# A minibinder against a YhcH/YjgK/YiaL family protein

Our target was a YhcH/YjgK/YiaL family protein from Lactobacillales. The site lay mostly on its loops, with some neighbouring strands, and mixed acidic side chains with hydrophobic patches. Every structure and binding effect here was computed, and none was measured.

Here is the target sequence: MELYDMNHLTYTDRQALHRVTAYLKTHDISEDEPGNHPIEEGFFYNVIAYDTTTPDQRVWESHRDYIDIHVPIEGKERIAHNFIAHMTLGDYDPGDDFQASEGPAQSELIIAPGQILVLDREDVHKTGLIVDKSQSIKKAVFKVKYD

And here is the starting design, a 75-residue minibinder: MSKIEELEKEIRKLLEELASIDKALFLKVVSGGIDEEAAEKFYDLFLKETDVDITYEEFKKLMKKARKKFREEYS

A script chose the substitutions, building each candidate on the best design so far, which we'll call the working design.

## Helix 4 and the target's aspartate loop

We begin with G33Y/R71V/Y74F, for which the predicted change in binding was a decrease. On the binder's helix 4, R71 had formed salt bridges with the target's D93 and D96 and rested against F98. Binder Y74 had leaned on target Y50 and R58, and binder G33 had grazed target D91. The candidate could not be placed reliably. Losing the arginine's charge was a plausible cause, though not the only one.

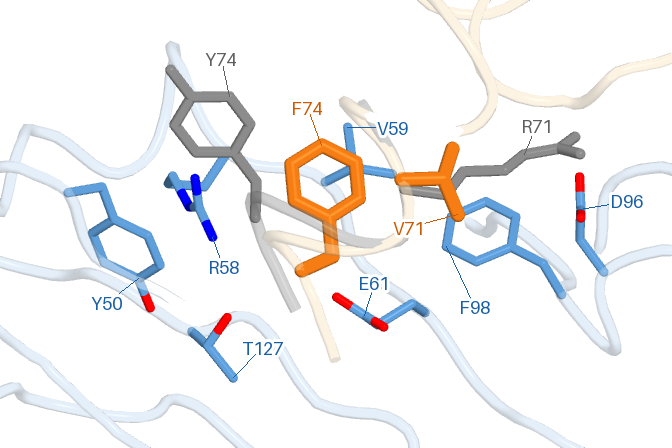
Y74F and R71V, with old side chains in gray, new ones in orange, and target residues including Y50, R58, D96 and F98 in blue. Here and below, any dashes link polar atoms that lie close in one sampled model; a bond that most other predictions lack is treated as absent in the text.

With A19Y/G32K, the modelled complex was far less tight than the working design's. Binder A19 had sat against target Q57, while G32, in a binder loop, shared a backbone hydrogen bond with target D91. No trustworthy pose emerged. Two tiny residues had become large, so either might have caused crowding.

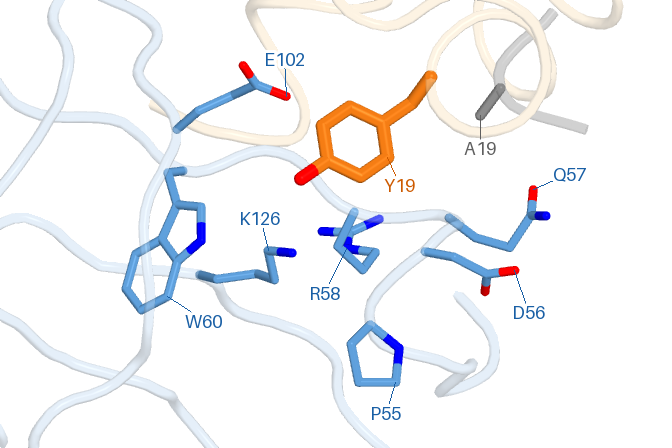
A19Y near target D56, Q57 and R58.

According to the prediction, R71H bound worse than the working design. Its placement was uncertain, but this time we can pin the loss on one position. Histidine is shorter than arginine and mostly neutral, so it probably could not bridge the target's D93 and D96.

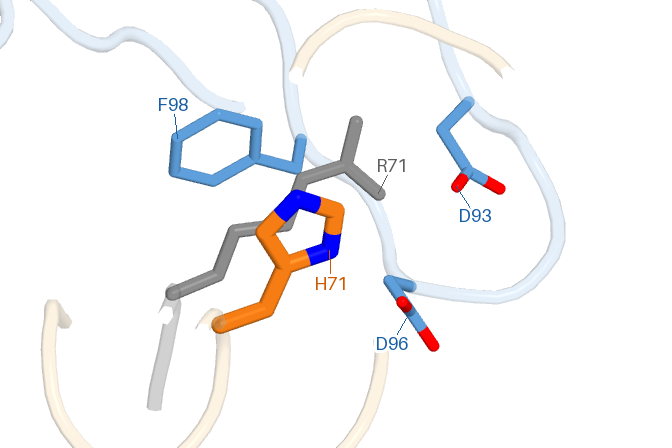
R71H beside target D93, D96 and F98.

For F26M/L27K/R71W, the computed effect on binding was a large decrease. On the binder's helix 2, F26 had touched target V59 and L27 had touched target E102. Tryptophan at 71 offered a ring for the target's F98 but no charge for its aspartates. With no dependable structure, the three effects could not be separated.

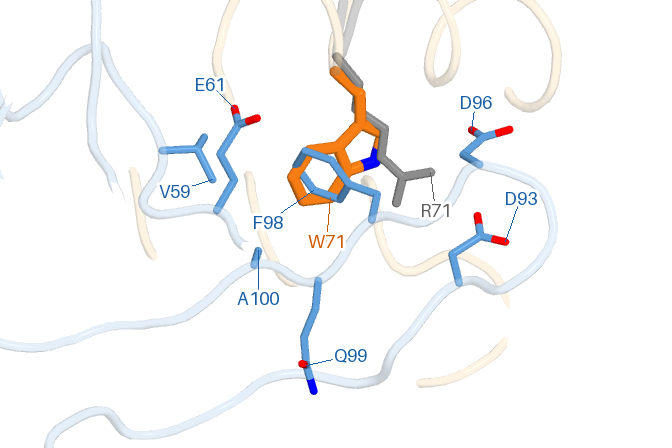
R71W, with the variant laid onto the earlier design's pose, near target D93, D96 and F98.

## Helix 2 and the C-terminus

The A19L/L27Y/V30L complex was predicted to be about as tight as the working design's. Binder L19 kept the contact with target Q57, Y27 reached target A100 as well as E102, and L30 reached target F98 as well as V59. Binder K23 also gained a salt bridge to target E102. However, binder K68 lost its bridge to target D96, and Y74 left target Y50. Gains and losses may have cancelled, and the starting design stayed.

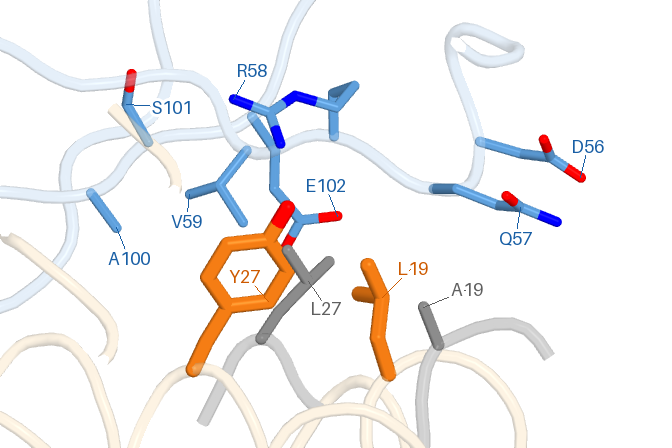
L27Y and A19L with target Q57, A100 and E102.

Next came S31N/E73R, which in the prediction bound worse than the working design. Binder S31 had only brushed target D91 and A100, as E73 had target I48 and Y50. Such faint contacts did not explain the loss, and the candidate had no reliable pose to inspect.

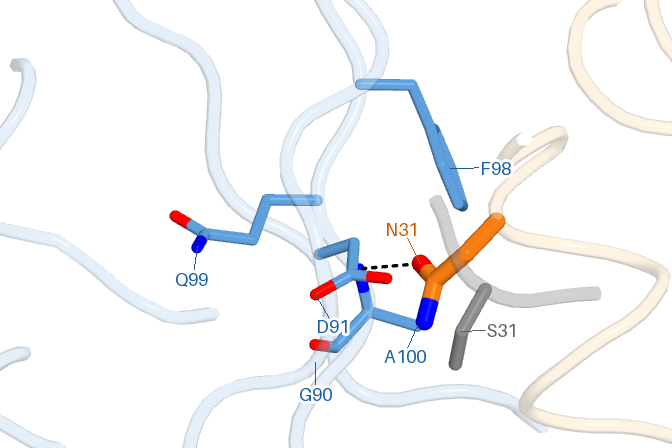
S31N near target D91, F98 and A100.

For K23N/Y74M, predicted binding increased, and this became the working design. Binder K23 had hardly met target D56, whereas asparagine hydrogen-bonded to its backbone. Binder M74 preserved the tyrosine's packing against target Y50 and R58 and its backbone hydrogen bond to R58, although binder K68 lost its salt bridge to target D96. The new hydrogen bond or the more flexible methionine could have helped.

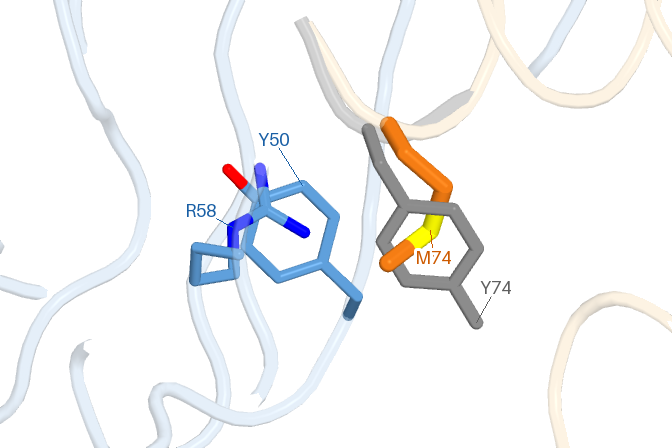
Y74M against target Y50 and R58.

The modelled F26W/E73D/S75D complex was less tight than the new working design's. The binder's terminal S75 had hydrogen-bonded to target Y50, T127 and K139 through its backbone, and also to target E61; aspartate held no lasting contact. Binder D73 paired with target K143 but lay near the like-charged E61. The binder shifted, with W26 reaching target Q57 while binder residues 19, 20 and 23 lost their contacts. Added negative charge may have suited this acidic neighbourhood poorly.

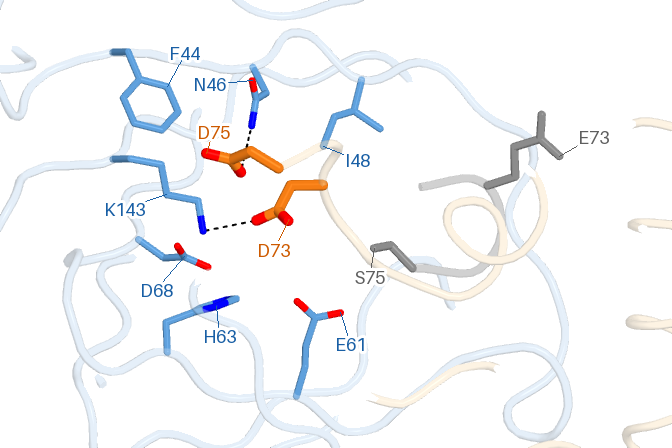
S75D and E73D, with the old binder laid onto the new pose, near target N46, I48, E61 and K143.

## Around the target's V59 and F98

By the prediction, V30M/K68N/R71Q bound far worse than the working design. Binder V30 had rested on target V59, and K68 on target D96. The candidate found no convincing placement. Two positive side chains facing the target's aspartates had become neutral amides, a likely cost whatever the methionine contributed.

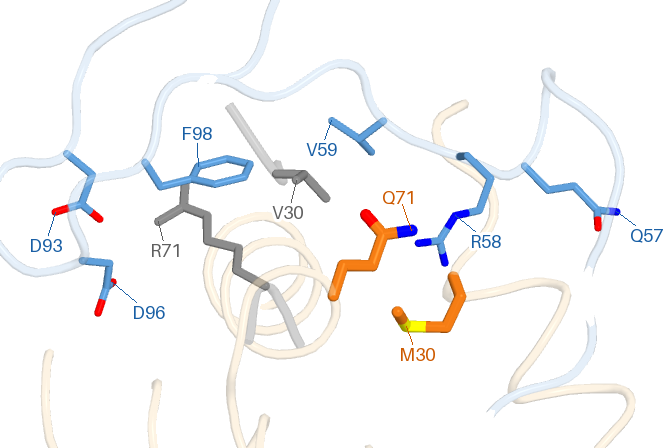
R71Q and V30M with target V59, D93, D96 and F98.

G32R/E73F gave a large decrease in computed binding. Binder G32 had by now only skimmed target D91 and D93, and E73 remained marginal. No pose could be trusted. Both candidates that replaced G32 fared badly, so the loop may need glycine's flexibility, though neither changed it alone.

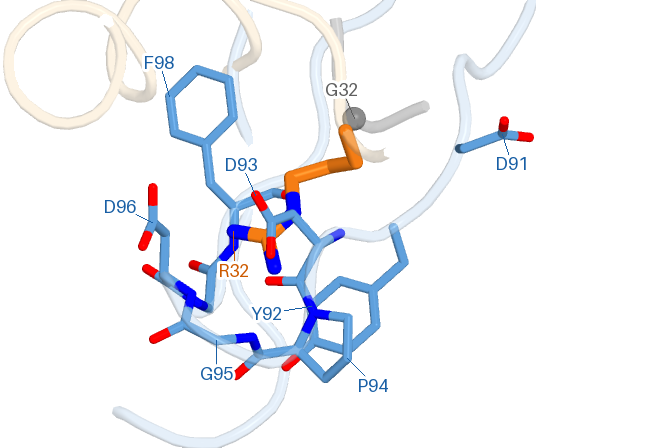
G32R, with the variant laid onto the earlier design's pose, beside the target loop from D91 to F98.

With R71Y, the complex was expected to be far less tight than the working design's. Its geometry remained unresolved. Tyrosine could in principle stack on the target's F98, but it cannot make salt bridges to D93 and D96. As with histidine, a ring apparently could not stand in for a long, charged side chain.

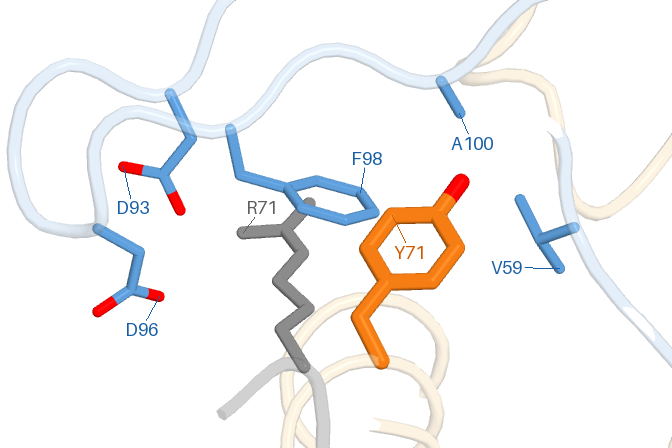
R71Y near target D93, D96 and F98.

According to the prediction, S31A bound better than the working design, and it was carried forward. Serine had scarcely reached target A100; alanine nestled against target V59. The binder shifted, bringing its L27 onto target Q57 and V59 and giving its G33 a backbone hydrogen bond with target D91, while binder A19, S20 and N23 lost their contacts. A small nonpolar side chain plausibly suited this hydrophobic patch better than a hydroxyl.

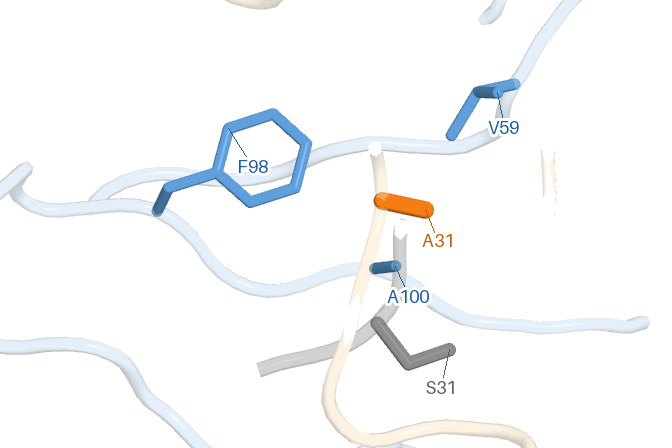
S31A with target V59, F98 and A100.

## Helix 1 and the rim of the interface

For L14F, predicted binding was essentially unchanged, and the substitution was not kept. Neither side chain steadily touched the target. Even so, the pose moved: binder A19, S20 and N23 regained their contacts, while L27 and A31 left target V59. That suggests the two arrangements were comparably good, so we should be wary of crediting any one contact.

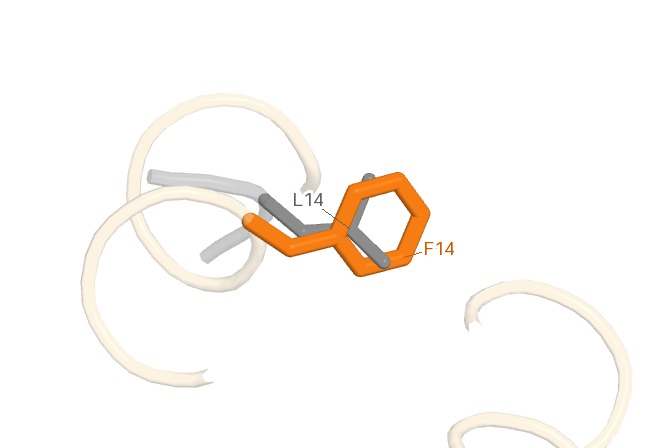
L14F, with the old binder laid onto the new pose and no target residue close enough to draw.

The K13E/E72Q complex was modelled as tighter than the working design's, and this candidate took its place. Binder position 13 had no stable target contact before or after. Binder E72 had lain against target N46, while glutamine only grazed N46 and I48. Elsewhere, binder I34 gained packing on target S101 and E102, and R67 a salt bridge to target D93, while M74 left target V59. Removing a negative charge near an acidic site may have helped, but neither substitution was tested alone.

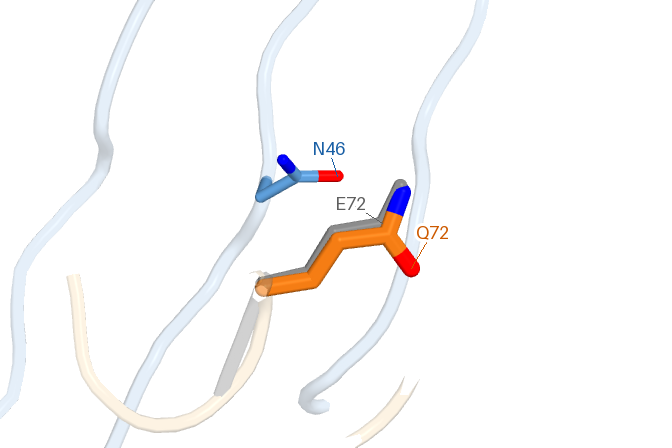
E72Q beside target N46.

In the prediction, S20K/E73M bound worse than the working design. Binder position 20 had no persistent target contact with either side chain, and M73 reached target G35. Binder I34 picked up target G90, while R67 lost its salt bridge to target D93. These modest changes gave no clear reason for the decline.

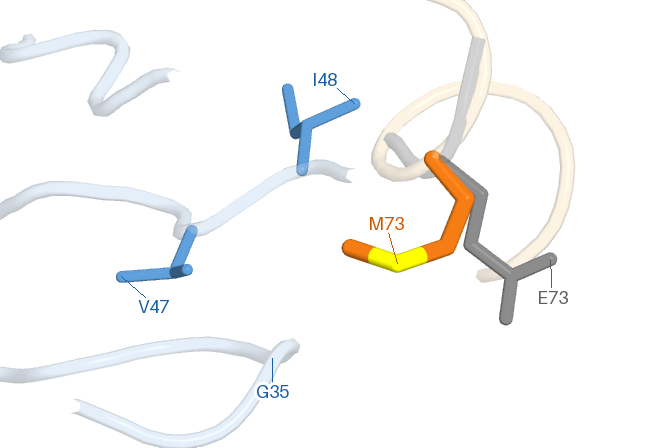
E73M with target G35, V47 and I48.

For S20K/M74Y, the computed change in binding was a large decrease. Binder Y74 kept the backbone hydrogen bond to target R58, K20 again had no steady partner, and the bridge from binder R67 to target D93 again disappeared. This candidate shared S20K with the previous one and fell further, hinting that methionine fitted position 74 better than tyrosine, though the contacts did not show why.

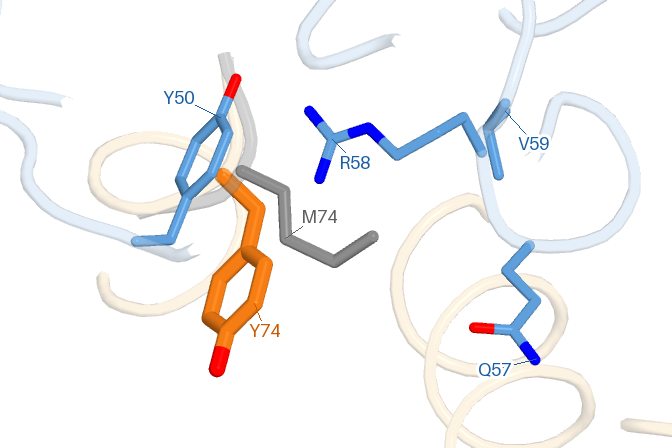
M74Y near target Y50, Q57, R58 and V59.

With R12Y/K61E/E73M, the predicted complex was tighter than the working design's, and all three substitutions were kept. Binder positions 12 and 61 made no lasting target contact, and M73 merely brushed target I48 and Y50, as glutamate had. The contacts did not explain the gain. Notice that E73M and the loss of binder R67's bridge to target D93 both recurred here, so neither ruled out an improvement.

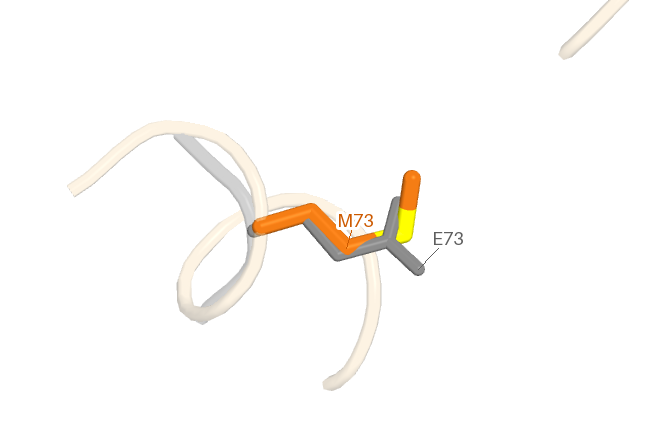
E73M, with no target residue close enough to draw.

According to the prediction, A31Y/I34Y/M73V bound far worse than the working design. Binder A31 had fitted against target V59, and I34 against target A100 and E102, while M73 was peripheral. The candidate could not be positioned with confidence. Two bulky tyrosines may have overfilled that close-packed patch, though the valine could also have contributed.

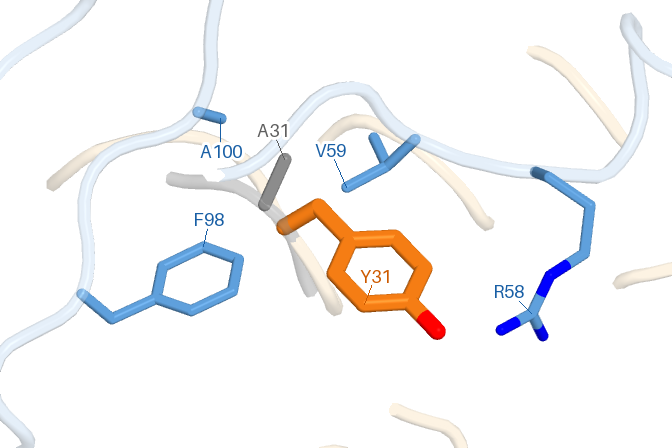
A31Y near target R58, V59, F98 and A100.

## The interface as a whole

The best design overall carried R12Y/K13E/K23N/S31A/K61E/E72Q/E73M/Y74M. It was predicted to bind far better than the start, with a confidently modelled interface.

Here is its sequence: MSKIEELEKEIYELLEELASIDNALFLKVVAGGIDEEAAEKFYDLFLKETDVDITYEEFKELMKKARKKFRQMMS

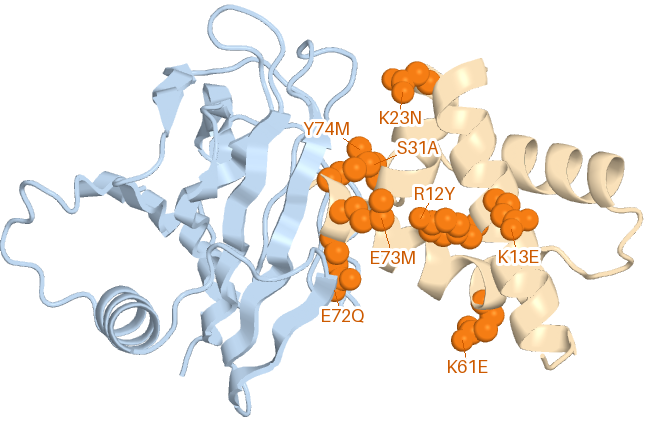
The final complex, with the target in pale blue, the binder in pale orange, and side chains that differ from the start as orange spheres.

So what did this target want? Most clearly, the predictions favored arginine at binder position 71, bridging target D93 and D96 and lying against F98, with binder K68 alongside. They favored a small nonpolar alanine at 31, which joined binder L27 on target V59, while binder I34 covered target A100 and E102. Backbone hydrogen bonds tied binder G33 to target D91, M74 to target R58, and S75 to target Y50, T127 and K139. More tentatively, the predictions preferred flexible methionine at 74 and neutral glutamine at 72, which ended up against target N46.

They disfavored every replacement tried for binder R71. They also went against candidates with bulky residues across binder positions 31 to 34, aspartates at 73 and 75, or lysine at 20, although those warnings all came from substitutions made in combination.